The starting design is a 118-residue nanobody that sits against the strands and neighbouring loops of UPF0248 protein ENU69_11220, from a Candidatus Bathyarchaeota archaeon, using all three CDRs and part of its framework.

Target sequence: MGRLRIRDILNEIKWSGKYRISDIEIYFISRDHRNNVEKVLFTDISELRPGSIIIRKNHEEKYIPHHRIVRIAKISGEVIWSKQST

Starting nanobody: EVQLQASGGGLVQPGGSLRLSCAASGIISSSSSMSWYRQAPGKQREVVATINSDGKTTYQDSVEGRFTISRDMAKNTVYLQMNSLKPEDTAVYFCNANEYRGTLLDYWGQGTQVTVSS

Numbering runs sequentially along each chain, without an antibody scheme. CDR1 and CDR2 lie along target Asn36 to Lys39, and the framework covers target Ile75. In CDR3, Tyr100 and Leu104 meet a patch of target Tyr27, Ile29, Val37 and Val70, while Asp106 pairs with target Arg71. All structures and binding effects here are computed, not measured. Each variant is compared with the parent sequence, meaning the best design up to that point.

Ser29Val, Ser33Met, Lys56Ser and Thr103Ile together compute as positive for binding. In CDR1, Ser33 touches only target Val37, whereas the longer, flexible methionine also reaches Tyr27, Glu38 and Lys39. Ile103 gives CDR3 a contact with target Ser85, Ser56 gives up CDR2's salt bridge to target Glu60, and position 29 stays without a steady partner. This variant cannot apportion the credit, and all four mutations carry forward.

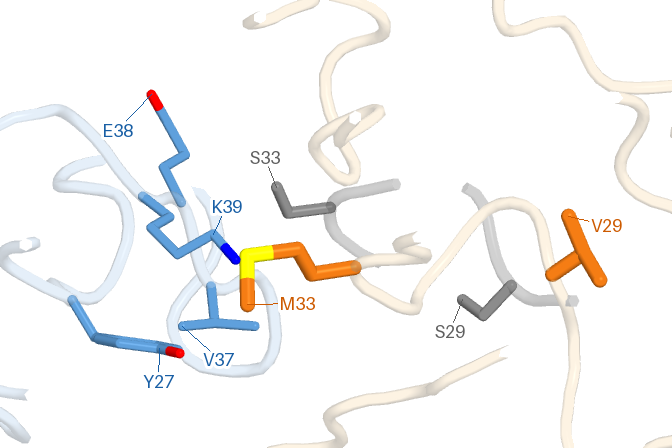
Ser33Met and Ser29Val, with old side chains in gray, new ones in orange, and target Tyr27, Val37, Glu38 and Lys39 in blue. The close-ups each come from a single predicted structure, whose polar contacts are dashed; the discussion ignores those that don't recur across predictions.

Following Asn98Met in CDR3, predicted affinity decreases. Methionine rests against target Tyr27 and Val37, which asparagine only grazes, but hydrogen bonds from binder Ser35 to target Lys39 and from binder Arg45 to target Ser76 disappear. The extra packing may not repay those losses in this background.

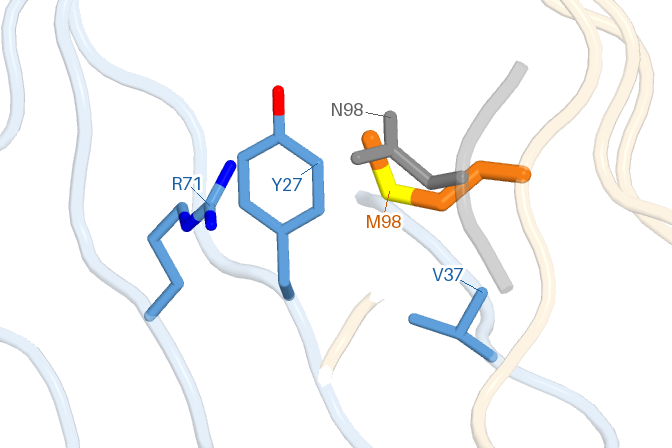
Asn98Met beside target Tyr27, Val37 and Arg71.

Relative to the parent sequence, Ser53Arg with Asp54Ser makes the modelled interaction weaker. Removing the CDR2 aspartate relieves a like-charge approach to target Glu38, but position 53 trades its hydrogen bond to the target's Val37 backbone for one to Arg34. Binder Asn52 also lets go of the target's Lys39 backbone, so CDR2 may sit less well along the strand.

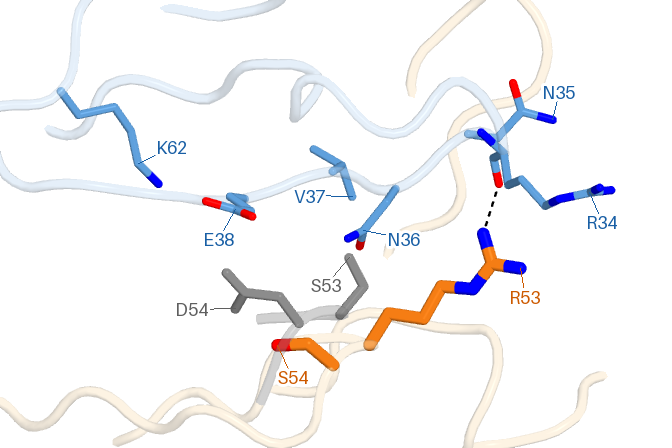
Ser53Arg and Asp54Ser with target Arg34 through Glu38 and Lys62.

As a result of Ser56Lys and Asn98Asp, much predicted affinity is lost. The restored lysine ends up near target Lys62, a like charge, without recovering its salt bridge. Asp98 only brushes target Tyr27, Val37 and Lys39, so both new charges plausibly lack a good partner.

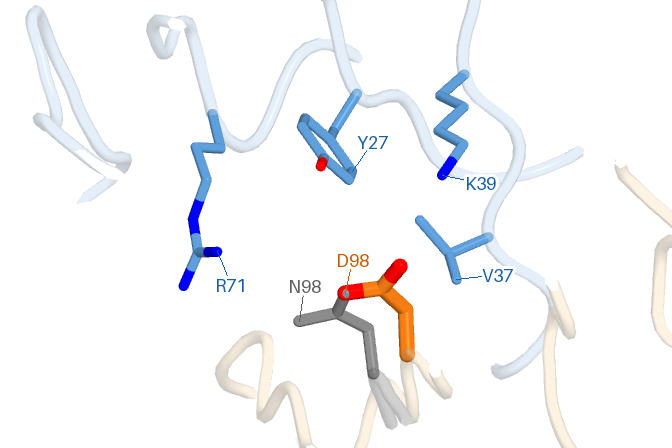
Asn98Asp among target Tyr27, Val37, Lys39 and Arg71.

Ser32Val with Asn98Met computes as positive for binding, and both join the parent sequence. Met98 settles against target Tyr27, and binder Leu104 picks up target Val70. Since Asn98Met alone loses ground, Ser32Val makes the difference. Neither serine nor valine there has a lasting target contact, so the contacts don't explain why; an effect on CDR1's shape is one possibility.

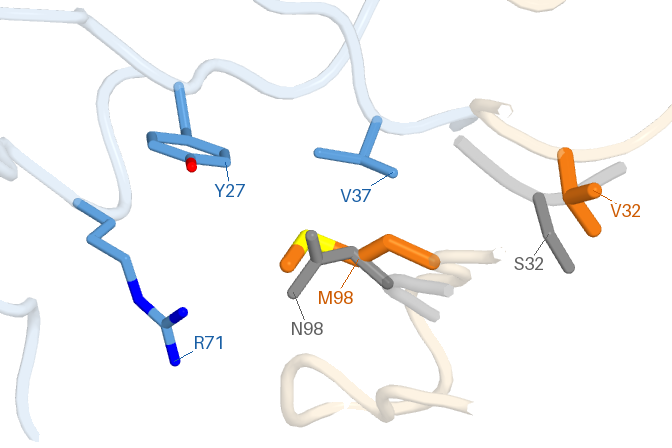
Asn98Met and Ser32Val with target Tyr27, Val37 and Arg71.

Following Thr57Asp, Met98Ile, Tyr100Asn and Leu104Gln, expected affinity decreases. Ile98 still meets target Tyr27, but Asn100 leaves target Ile29 for Asn35 and Val37, and Gln104 keeps target Val70 while losing Val37 and Arg71. In CDR2, position 57 drops its backbone hydrogen bond to target Lys57. Polar replacements probably suit the greasy patch under CDR3 poorly.

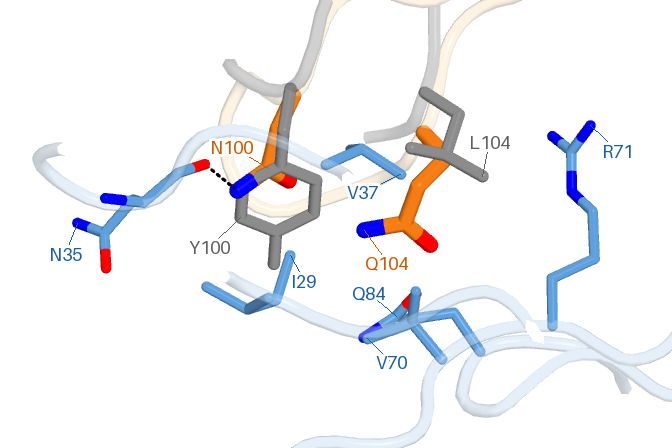
Tyr100Asn and Leu104Gln near target Ile29, Asn35, Val37, Val70 and Arg71.

Met33Ser with Asn52Leu makes the predicted interaction much weaker, leaving no reliable placement for the nanobody. In the parent sequence, Met33 lies on target Tyr27, Glu38 and Lys39, and Asn52 hydrogen-bonds to that lysine's backbone. Serine lacks the reach for the first job, and leucine's side chain cannot do the second.

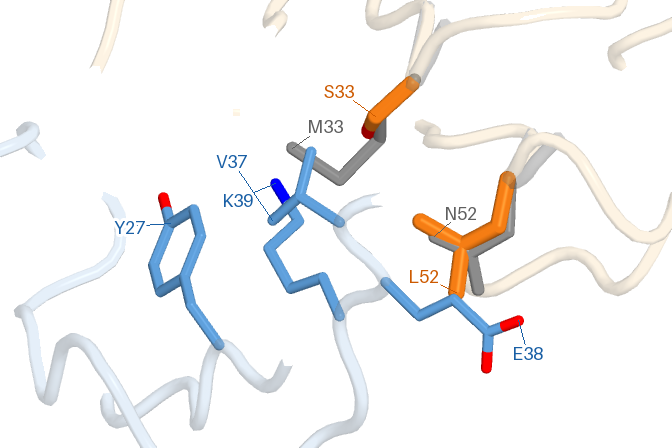
Asn52Leu and Met33Ser laid onto the parent's pose, with target Tyr27 and Val37 through Lys39.

With Met98Leu alone, predicted affinity is lost. Both side chains contact target Tyr27, but binder Asn52 loses its hydrogen bond to target Lys39, and binder Asp54 its salt bridge to target Lys62. Branched leucine may fit less easily here than methionine, although the local contacts show no clear cause.

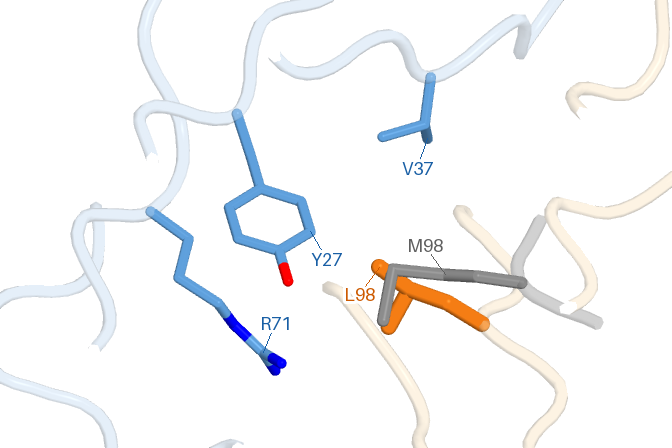
Met98Leu beside target Tyr27, Val37 and Arg71.

Asn52Gln with Ser53Glu computes as negative for binding. Gln52 keeps the bond to the target's Lys39 backbone but comes off Glu38, and Glu53 touches target Asn36 without serine's hydrogen bond. Another acid in a loop facing target Glu38 may also be unwelcome.

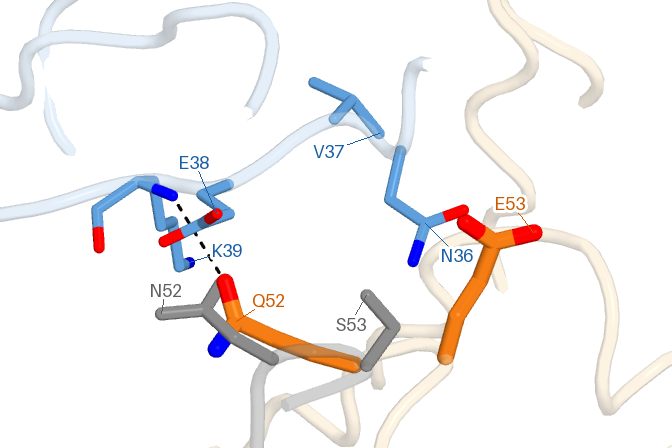
Asn52Gln and Ser53Glu along target Asn36 through Lys39.

Following Asn52Thr, predicted affinity increases, and the mutation is kept. Threonine only skims target Val37, giving up asparagine's contacts with target Glu38 and Lys39. The benefit therefore looks indirect: binder Met33 gains target Val37, framework Tyr37 and Arg45 engage target Ser76, and binder Asp54 no longer crowds target Glu38. Similar shifts occur in losing variants, though, so they are an incomplete explanation.

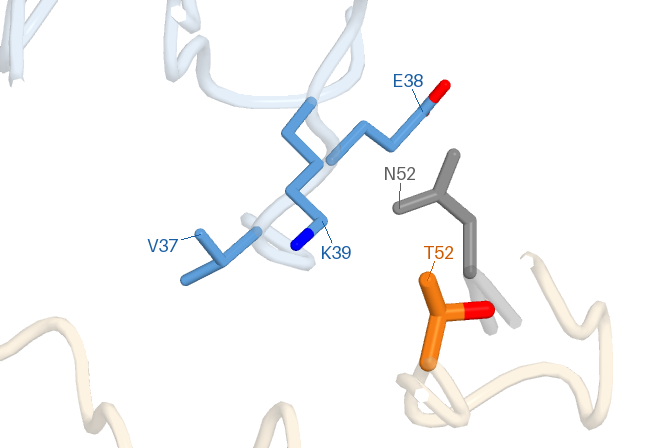
Asn52Thr next to target Val37, Glu38 and Lys39.

Relative to this new parent sequence, Met33Phe, Ser35Gln, Ser53His and Leu104Glu make the modelled interaction far weaker. No dependable pose emerges. The first three put bulkier groups where the parent meets target Asn36 to Lys39, and the fourth puts a charge where leucine covers target Tyr27 and Val37. Crowding or the cost of burying that charge could be responsible.

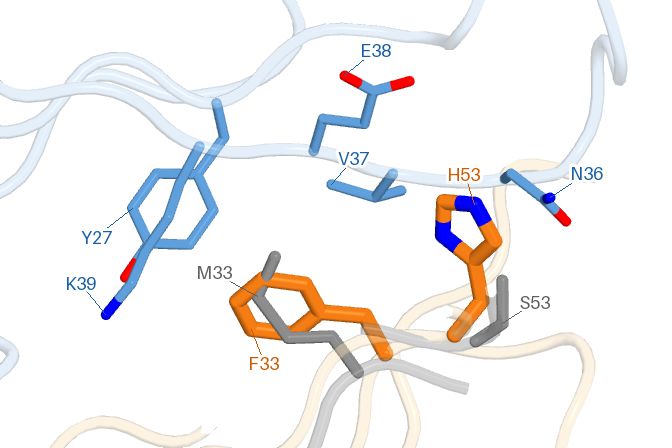
Met33Phe and Ser53His with target Tyr27 and Asn36 through Lys39.

As a result of Met33Ser, Ser53Arg, Met98Val and Glu99Tyr, a great deal of computed affinity is lost, and the binding mode becomes uncertain. Both methionines that lean on target Tyr27 are shortened, and the serine bonded to target Asn36 is replaced. Binder Glu99 has no steady contact to lose.

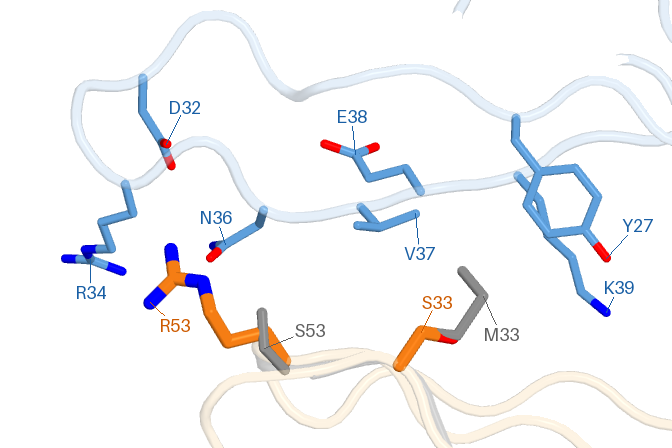
Met33Ser and Ser53Arg superposed on the parent's pose, near target Tyr27, Arg34 and Asn36 through Lys39.

Tyr100Asp with Leu104Phe computes as strongly negative for binding. Asp100 retains target Ile29 but loses the tyrosine's contacts with Asn35 and Val70. Phe104 lies on target Val70 instead of Tyr27, Val37 and Arg71, and its backbone no longer bonds to that arginine. Shape may matter as much as hydrophobicity here, though the two effects are not separated.

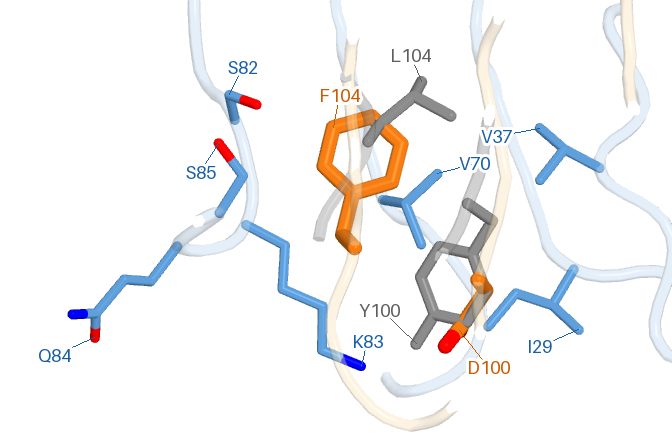
Leu104Phe and Tyr100Asp with target Ile29, Val37, Val70 and Ser82 through Ser85.

Following Val29Ile, Met33Ser, Met98Leu and Ile103Arg, expected affinity decreases sharply. The complex cannot be modelled with confidence, so only the old contacts offer clues: both methionines touch target Tyr27, binder Ile103 touches target Ser85, and binder Val29 has no regular partner. Disturbed packing is the likely cost.

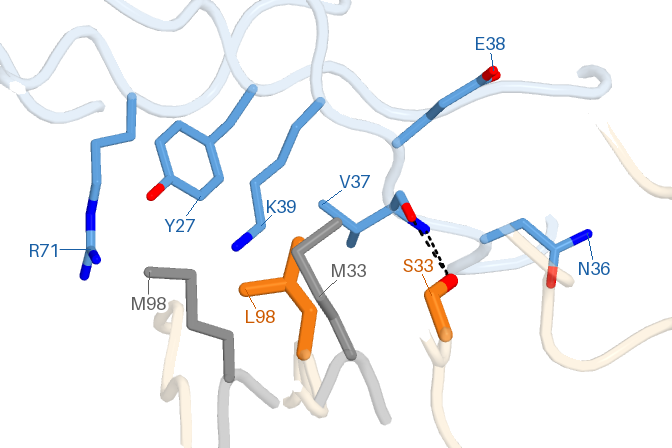
Met33Ser and Met98Leu near target Tyr27, Asn36 through Lys39, and Arg71.

Ser53Thr with Asp106Gln makes the predicted interaction much weaker, with no trustworthy pose. Neutral glutamine cannot reproduce aspartate's salt bridge to target Arg71, and threonine's extra methyl could disturb the hydrogen bond to target Asn36. Either change might dominate.

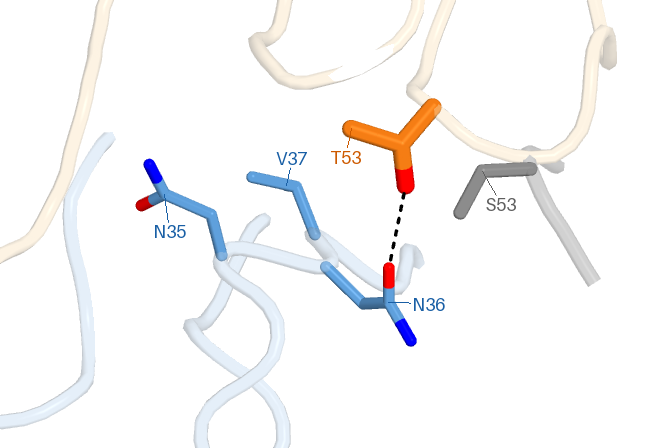
Ser53Thr beside target Asn35, Asn36 and Val37.

With Met33Ser and Met98Val, modelled affinity is lost by a wide margin. Ser33 touches target Val37 and bonds to its backbone, but no longer spans Tyr27, Glu38 and Lys39. Although Val98 contacts target Tyr27 and Val37, the nanobody shifts, and framework Val47 loses its backbone pairing with target Ile75.

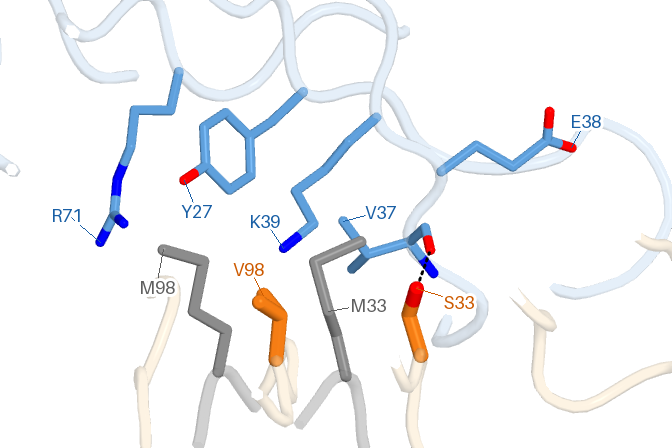
Met33Ser and Met98Val with target Tyr27, Val37 through Lys39, and Arg71.

Met33Ser by itself computes as strongly negative for binding, and the nanobody finds no convincing position. This isolates the methionine, whose reach across target Tyr27, Val37, Glu38 and Lys39 apparently anchors the parent sequence. Its removal could be enough to explain the other losses involving Met33Ser.

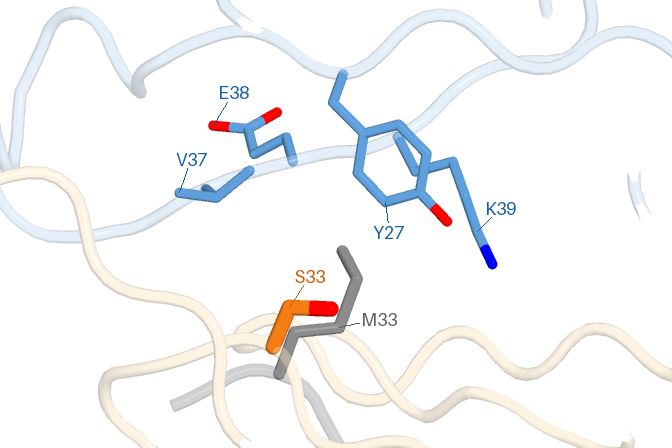
Met33Ser with target Tyr27, Val37, Glu38 and Lys39.

The best design overall is the Asn52Thr variant, which also carries Ser29Val, Ser32Val, Ser33Met, Lys56Ser, Asn98Met and Thr103Ile. It is predicted to bind far better than the starting nanobody, with a confidently modelled interface.

Final sequence: EVQLQASGGGLVQPGGSLRLSCAASGIIVSSVMMSWYRQAPGKQREVVATITSDGSTTYQDSVEGRFTISRDMAKNTVYLQMNSLKPEDTAVYFCNAMEYRGILLDYWGQGTQVTVSS

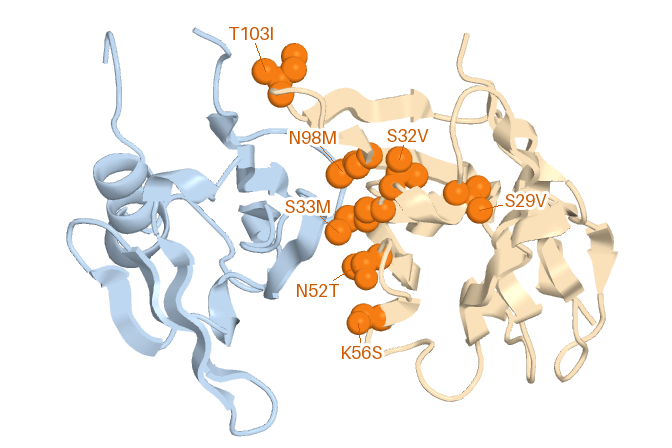
The whole final complex, with the target in pale blue, the binder in pale orange, and side chains that differ from the start as orange spheres.

For this target, the predictions favor a long, flexible hydrophobic side chain at binder position 33, spanning target Tyr27 and Val37 to Lys39. They prefer methionine to leucine at 98, though its advantage over asparagine appears only alongside Val32. In CDR3 they favor keeping aromatic Tyr100 on target Ile29 and Val70, aliphatic Leu104 on target Tyr27 and Val37, and acidic Asp106 opposite target Arg71, although that evidence comes from combined mutations. CDR2 does best with small hydroxyl residues, Thr52 and Ser53, while framework Tyr37, Arg45 and Val47 hold the target's Ile75 and Ser76 loop. Above all, the predictions argue against shrinking Met33 to serine, and more tentatively against bulk at 53, acids at 98, 100 or 104, and neutralizing Asp106.